# Redesigning a minibinder for a ubiquitin-like protein

A tryptophan, flanked by arginines and a lysine, marks one side of this binding site, and leucine-bearing helices form the other. The target is a ubiquitin-like domain-containing protein from Lactobacillaceae, and the binder has 94 residues. Every structure and binding outcome here is a computer prediction, not a measurement.

Target: MIVEERWIRLELIYQKQSLDLKIRRQMTVAQLDQRLKPLLRQQFGIQTAFQLRLWQRSQKFEGSIGDLAIGDGERLIVELVAN

Starting binder: SELAEKVLRVIEEAFRRYGKLPEDEFLDIVAEKLREVGLSEDDAFEAILIVWYYSQRRRRAGRRGGEEEERLRREFLSLIEAFLKEAEEEERAA

This is the structural model for those sequences.
Amino acid sequence: MIVEERWIRLELIYQKQSLDLKIRRQMTVAQLDQRLKPLLRQQFGIQTAFQLRLWQRSQKFEGSIGDLAIGDGERLIVELVAN
Amino acid sequence: SELAEKVLRVIEEAFRRYGKLPEDEFLDIVAEKLREVGLSEDDAFEAILIVWYYSQRRRRAGRRGGEEEERLRREFLSLIEAFLKEAEEEERAA
């Protein structure tokens, strides 16, 4: 099945702040979004909807993280969802 | 909550006993211990977000003194409680 390590180190960026993450490769983006809510509220004060985008890449950050072509040190941008 | 306190104790014990292991091995052990106290497999693996966050904050603060450590511990407990609440809501929606 999966031959690589189970954990991926990512960097989450919001404005001028950053947060290091270690996530399971098999996690989906939907699961990550849900589980990040308490952490982003406490660390960045975000209480509204948000989405994650890969930094300086047009590839959509969706589906299973293990199926994306990303490795350790990849950067994610937190964007607040208007409305 | 009693589960959040138990989770915190498990994580603190894991840092004491296994904190010098390579980080991926340490995280695997923590996830296993969390399942043993009652978290589902998914919850245990997803809780690693919090464990990793806490370890980074502890490393930055751990040389400074007990008051900062106690503040981080209370912050971490609050975060665990929020995480468990989100997990319960997700299960009901499913």

Each mutant alters the running best, initially the starting binder, and is compared with it.

## 1. Positions 45 and 52

On binder helix 3, Phe45 touches target Trp7 and Arg24, and Trp52 meets target Arg9, Leu21 and Lys22. Do Phe45 to Asn and Trp52 to Phe weaken the modelled interaction?

Prediction: No, it tightens, and both mutations carry forward. Asn45 keeps only target Arg24, while Phe52 trades Arg9 for Asp20. A smaller ring may fit this strand better, though neither mutation is tested alone.

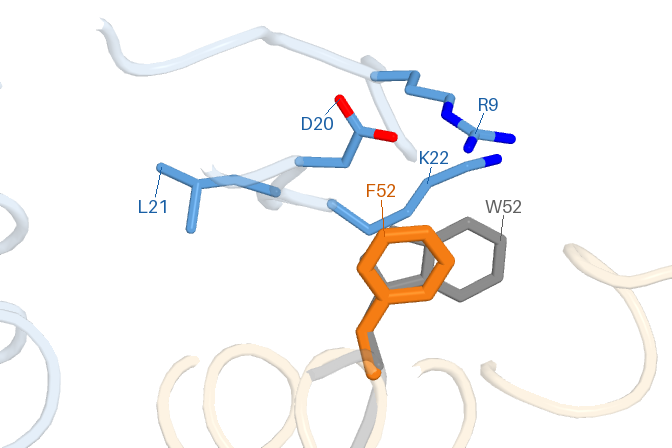
Trp52 to Phe near target Arg9, Asp20, Leu21 and Lys22, with the old side chain gray, the new orange and target residues blue. Throughout, dashed lines are the polar contacts of just the one model drawn; a bond that most other predictions lack is treated as absent in the text.

## 2. Positions 48 and 52

Ile48 rests against target Trp7, and Phe52 against target Asp20, Leu21 and Lys22. Could Ile48 to Lys with Phe52 to Gln give a tighter predicted hold?

Prediction: No, a far looser one, and the model cannot place the binder reliably. Polar replacements probably strip away useful hydrophobic packing.

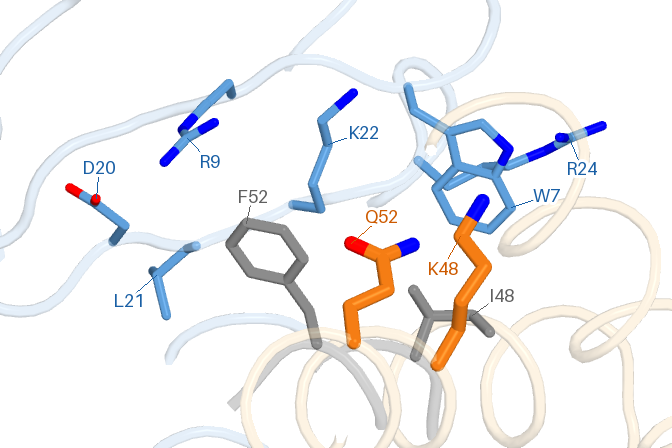
Phe52 to Gln and Ile48 to Lys, overlaid on the earlier pose, near target Trp7, Leu21 and Lys22.

## 3. Positions 24, 46 and 49

Asp24, on helix 2, touches target Trp7 and pairs with Lys22. Glu46 bonds to target Gln31 and Arg35, and Leu49 contacts target Leu21, Leu32, Arg35 and Leu36. Does combining Asp24 to His, Glu46 to Trp and Leu49 to Val gain or lose predicted affinity?

Prediction: It loses heavily. His24 only grazes target Trp7, Trp46 lies against the target's helix without the polar bonds, and Val49 shifts to target Leu21 and Ile23. The lost salt bridges are plausible causes.

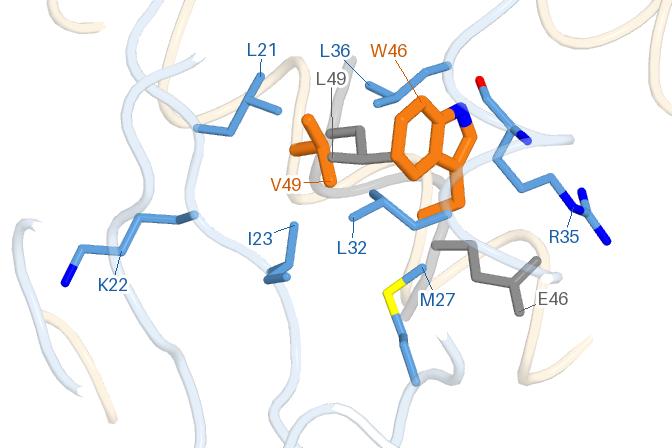
Glu46 to Trp and Leu49 to Val near target Leu21, Ile23, Leu32 and Arg35.

## 4. Positions 23 and 49

Glu23 forms a salt bridge with target Lys22, and Leu49 sits among the target's leucines. Do Glu23 to Ser and Leu49 to Lys weaken computed binding?

Prediction: Yes, greatly, leaving no trustworthy arrangement. Serine cannot supply the charge pair, and burying lysine among leucines is probably costly.

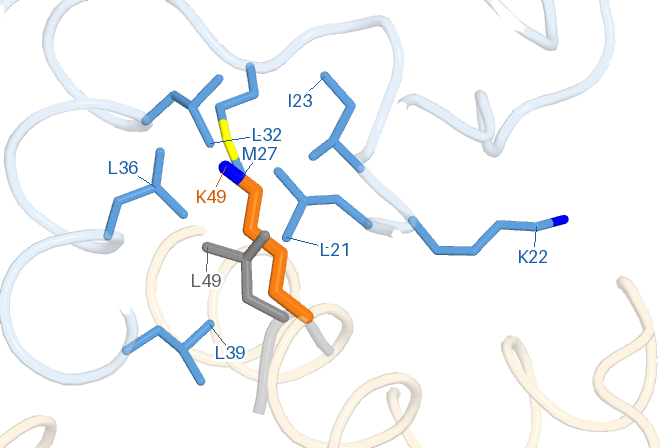
Leu49 to Lys, overlaid on the earlier pose, near target Leu21, Leu32 and Leu36.

## 5. Positions 27, 42 and 52

Leu27 lies against target Trp7 and Lys22, Asp42 brushes target Gln31, and Phe52 covers target Leu21. Could Leu27 to Lys, Asp42 to Leu and Phe52 to Met tighten the modelled hold?

Prediction: No, it is much looser, with the binder's placement uncertain. Lys27 may be repelled by target Lys22, and methionine lacks a flat packing face.

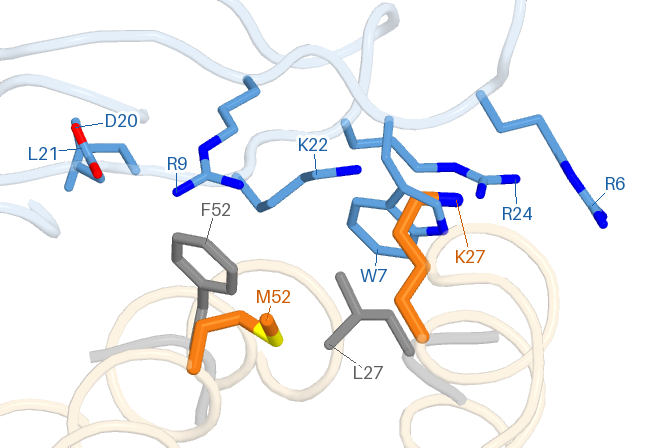
Phe52 to Met and Leu27 to Lys, overlaid on the earlier pose, near target Trp7, Leu21 and Lys22.

## 6. Positions 24 and 56

Asp24 meets target Trp7 and Lys22, while Gln56 skims target Arg9 and Asp20. Is affinity expected to rise or fall with Asp24 to Glu and Gln56 to Ser?

Prediction: It falls sharply. Glu24 keeps both partners and hydrogen-bonds to the Trp7 backbone, while Ser56 has no lasting partner. Glu24 lies near the like charge of target Glu5, but so does the starting aspartate, so the contacts leave the drop largely unexplained.

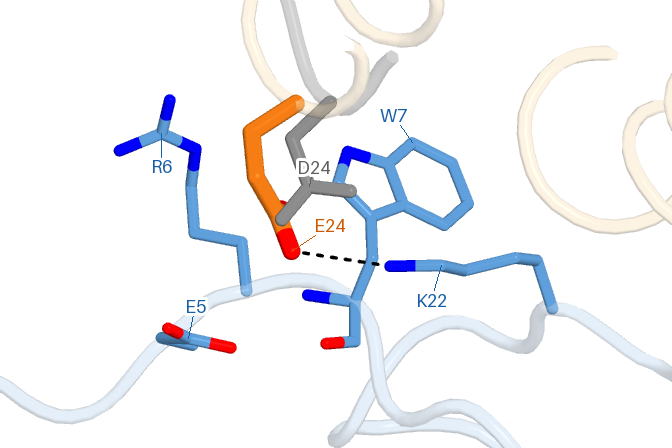
Asp24 to Glu near target Glu5, Arg6, Trp7 and Lys22.

## 7. Positions 49, 53 and 86

Leu49 occupies the target's leucine patch. Tyr53 touches target Leu19 and Leu39 and hydrogen-bonds to Gln43, while Glu86, on helix 4, bonds to target Gln34. Do Leu49 to Asn, Tyr53 to Leu and Glu86 to Thr weaken the predicted interaction?

Prediction: Yes, severely. Asn49 keeps target Leu21 and bonds to the Lys22 backbone but abandons Leu32, Arg35 and Leu36. Leu53 and Thr86 lose their predecessors' hydrogen bonds. New polar contacts apparently cannot replace the hydrophobic ones.

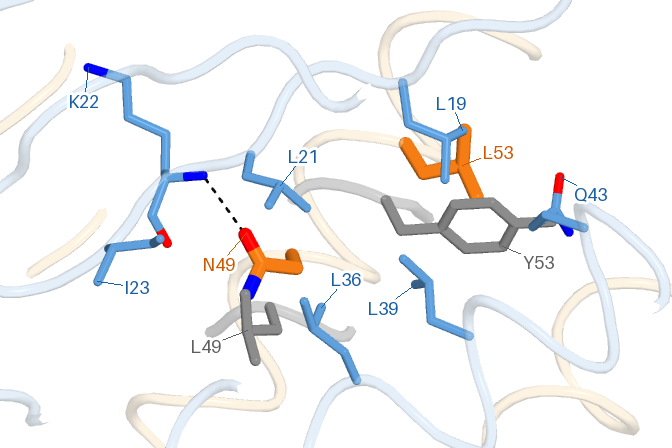
Leu49 to Asn and Tyr53 to Leu near target Leu21, Lys22, Leu39 and Gln43.

## 8. Positions 49 and 53

Leu49 contacts target Leu21, Leu32, Arg35 and Leu36, and Tyr53 reaches target Leu19, Leu39 and Gln43. Could Leu49 to Val with Tyr53 to Pro give a tighter computed hold?

Prediction: Yes, a tighter hold, and both join the running best. Val49 exchanges target Leu21 for Met27, Pro53 makes only glancing contacts, and binder Arg57 takes over the bond to target Gln43. Proline usually strains a helix, but these smaller side chains may let the surfaces settle together. Valine also appears in mutant 3, so its setting seems to matter.

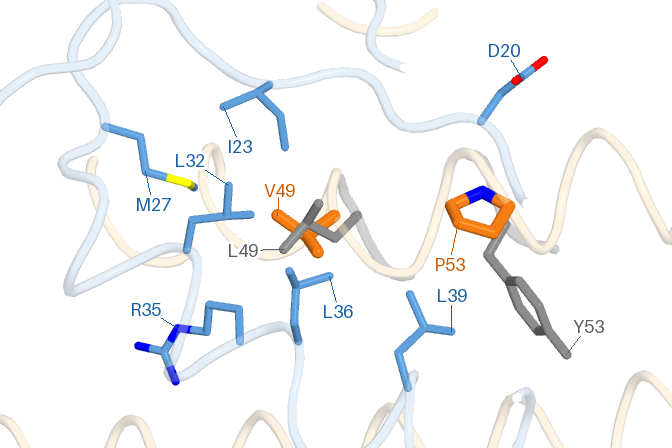
Leu49 to Val and Tyr53 to Pro near target Met27, Leu32, Leu36 and Leu39.

## 9. Positions 28, 83 and 86

Asp28 pairs with target Arg6 and Arg24 and hydrogen-bonds to Trp7. Phe83 leans on target Arg35, and Glu86 on target Gln34. Do Asp28 to Arg, Phe83 to Tyr and Glu86 to Lys gain or lose modelled affinity?

Prediction: They lose a great deal, and no dependable complex emerges. Arg28 would face the target's arginines, making repulsion a likely contributor.

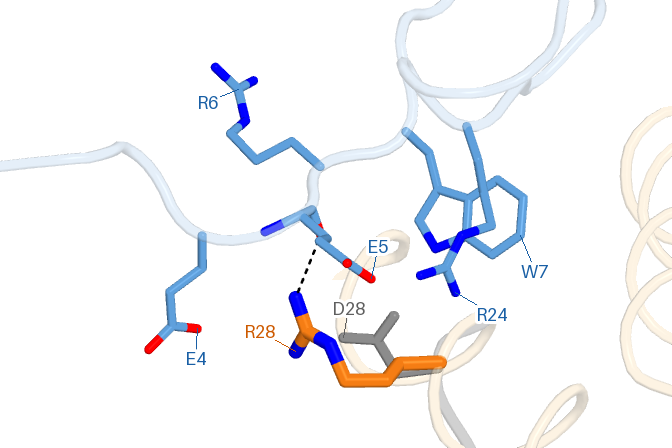
Asp28 to Arg near target Arg6, Trp7 and Arg24.

## 10. Positions 78 and 83

Ser78 grazes target Gln42, and Phe83 lies against target Arg35. Are Ser78 to Glu and Phe83 to Gln expected to weaken binding?

Prediction: Yes, they weaken it. The partners are unchanged, so the contacts say little, although glutamine may cover the arginine less well than a ring.

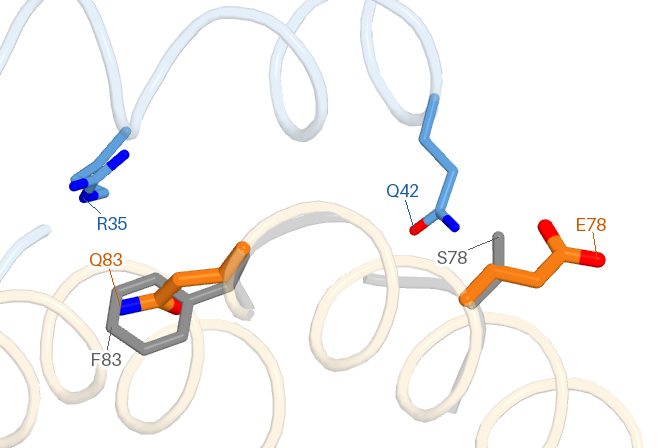
Phe83 to Gln and Ser78 to Glu near target Arg35 and Gln42.

## 11. Positions 46 and 83

Glu46 touches target Met27 and bonds to Gln31 and Arg35, the arginine that Phe83 also contacts. Could Glu46 to Ser with Phe83 to Gln strengthen the predicted hold?

Prediction: No, it is far looser. Ser46 merely touches target Arg35, Gln83 bonds to that residue's backbone, and binder Val49 loses target Arg35 and Leu36. The steeper fall than in mutant 10, which shares Gln83, suggests that Glu46 matters.

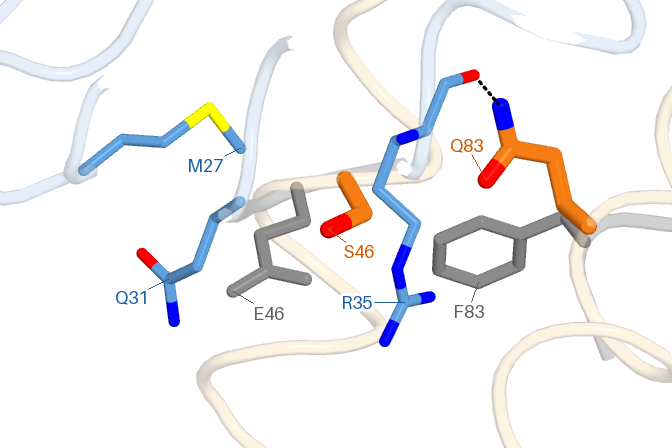
Glu46 to Ser and Phe83 to Gln near target Met27, Gln31 and Arg35.

## 12. Positions 23 and 75

Glu23 now pairs with target Arg9 and Lys22. Glu75 meets target Gln42 through packing and a backbone hydrogen bond. Does computed affinity rise or fall with Glu23 to Arg and Glu75 to Lys?

Prediction: It falls steeply, and the binder finds no convincing position. Reversing the charge at 23 probably turns attraction into repulsion.

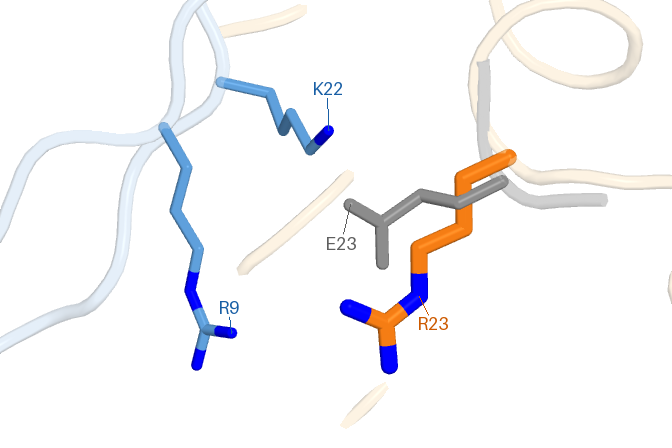
Glu23 to Arg near target Arg9 and Lys22.

## 13. Positions 23, 53 and 87

Glu23 pairs with target Arg9 and Lys22, Pro53 skims target Leu19, Asp20, Leu21 and Leu39, and Ala87 brushes target Arg35. Do Glu23 to Gln, Pro53 to Ile and Ala87 to Tyr weaken the modelled interaction?

Prediction: Yes, substantially. Gln23 loses the salt bridges, and Tyr87 finds no stable partner. Ile53 presses on target Leu39, but binder Val49 loses target Met27 and Leu32. Both lost charge and added bulk could contribute.

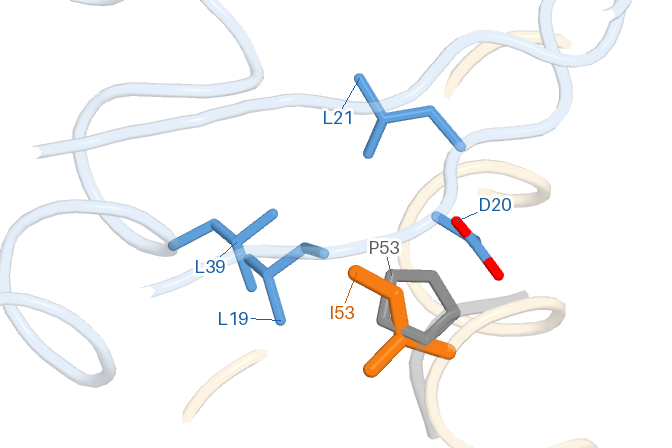
Pro53 to Ile near target Leu19, Asp20, Leu21 and Leu39.

## 14. Positions 48 and 57

Ile48 contacts target Trp7, and Arg57 hydrogen-bonds to target Gln43. Could Ile48 to Leu and Arg57 to Lys tighten the expected hold?

Prediction: No, it loosens. Both contacts survive, so they do not explain the loss.

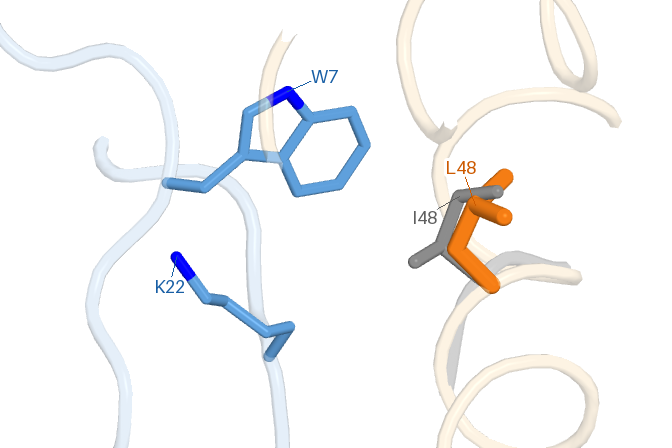
Ile48 to Leu near target Trp7 and Lys22.

## 15. Positions 45, 75 and 87

Asn45 touches target Arg24, Glu75 meets target Gln42, and Ala87 grazes target Arg35. Do Asn45 to His, Glu75 to Met and Ala87 to Leu gain or lose predicted affinity?

Prediction: They gain affinity, and all three carry forward. His45 reaches target Trp7 as well as Arg24, while Met75 and Leu87 keep their predecessors' contacts. Binder Asp43 loses its salt bridge to target Arg35. Histidine's compact ring may help, but its effect is not isolated.

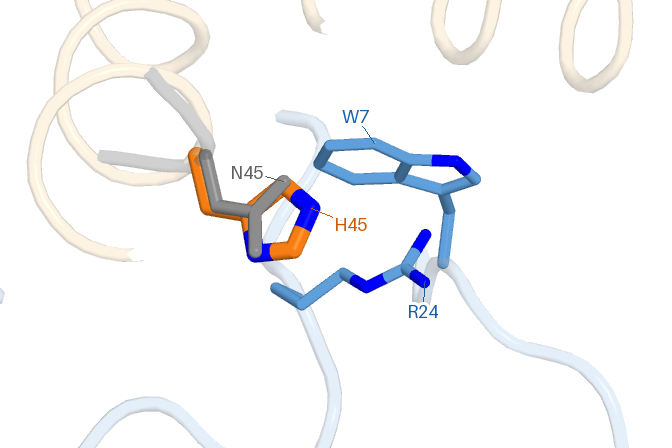
Asn45 to His near target Trp7 and Arg24.

## 16. Positions 36, 48 and 86

Glu36 has no regular target partner, Ile48 touches target Trp7, and Glu86 now pairs with target Arg35. Do Glu36 to Ala, Ile48 to Leu and Glu86 to Leu weaken computed binding?

Prediction: Yes, by a wide margin. Ala36 stays unengaged, and Leu48 keeps target Trp7, although binder His45 loses it. Leu86 moves to target Pro38, giving up a salt bridge that probably matters.

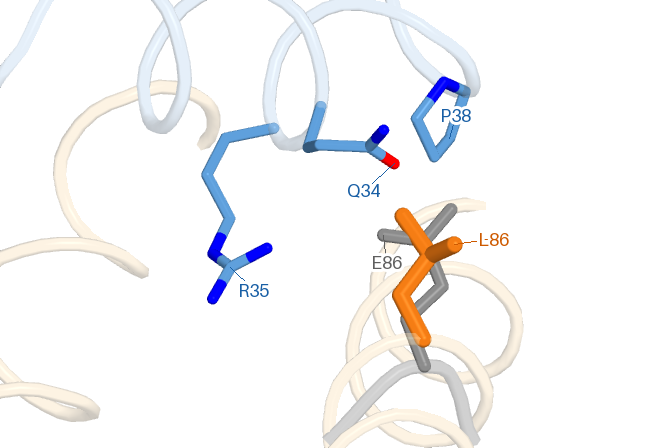
Glu86 to Leu near target Gln34, Arg35 and Pro38.

## 17. Positions 48, 52 and 75

Ile48 meets target Trp7, Phe52 spans target Arg9, Asp20, Leu21 and Lys22, and Met75 contacts target Gln42. Could Ile48 to Leu, Phe52 to Tyr and Met75 to Glu give a tighter modelled hold?

Prediction: No, a looser one. Leu48 and Glu75 keep the same partners, but Tyr52 and binder Glu23 both lose target Arg9. Every mutant with Leu48 fares worse, hinting that isoleucine's shape suits the site, though that mutation never comes alone.

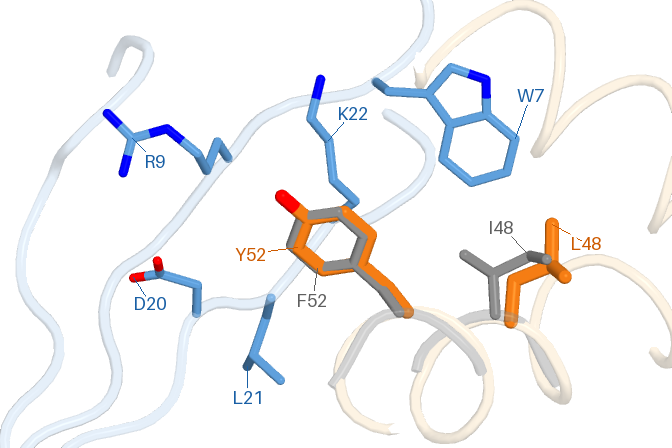
Phe52 to Tyr and Ile48 to Leu near target Trp7, Arg9, Leu21 and Lys22.

## What this target wants

The overall best is mutant 15, predicted to bind far better than the start, with a confidently modelled interface. It differs at His45, Val49, Phe52, Pro53, Met75 and Leu87.

Final binder: SELAEKVLRVIEEAFRRYGKLPEDEFLDIVAEKLREVGLSEDDAHEAIVIVFPYSQRRRRAGRRGGEEEERLRRMFLSLIEAFLKELEEEERAA

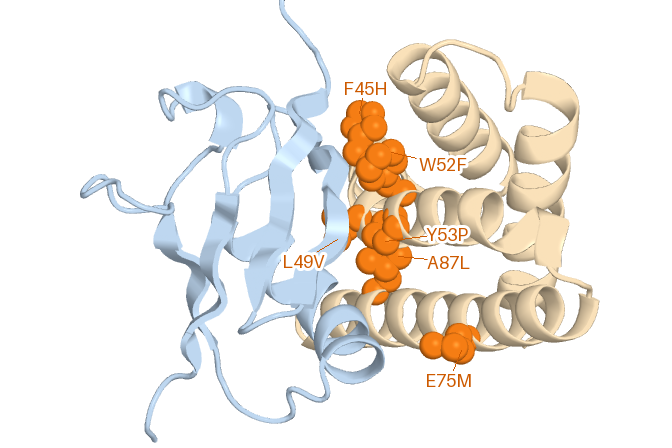
The final complex, with the target pale blue, the binder pale orange and side chains that differ from the start as orange spheres.

The predictions favor hydrophobic packing bordered by acids. Binder Leu27, Ile48 and His45 surround target Trp7, Phe52 covers target Leu21 and Lys22, and Val49, paired with a small Pro53, fits against target Met27, Leu32 and Leu36. Binder Arg57 bonds to target Gln43, while Met75, Leu79, Ala82 and Phe83 line the target helix from Arg35 to Gln42.

Binder Glu23, Asp24 and Asp28 complement the target's basic Arg6, Arg9, Lys22 and Arg24, while binder Glu46, Glu86 and Glu90 pair with target Arg35. Because mutations come in groups, individual preferences remain inferences. The predictions nonetheless favor keeping these acids and Phe83, and avoiding positive charge at binder positions 23, 27 and 28, polar replacements at 48, 49 and 52, and even the conservative Ile48 to Leu.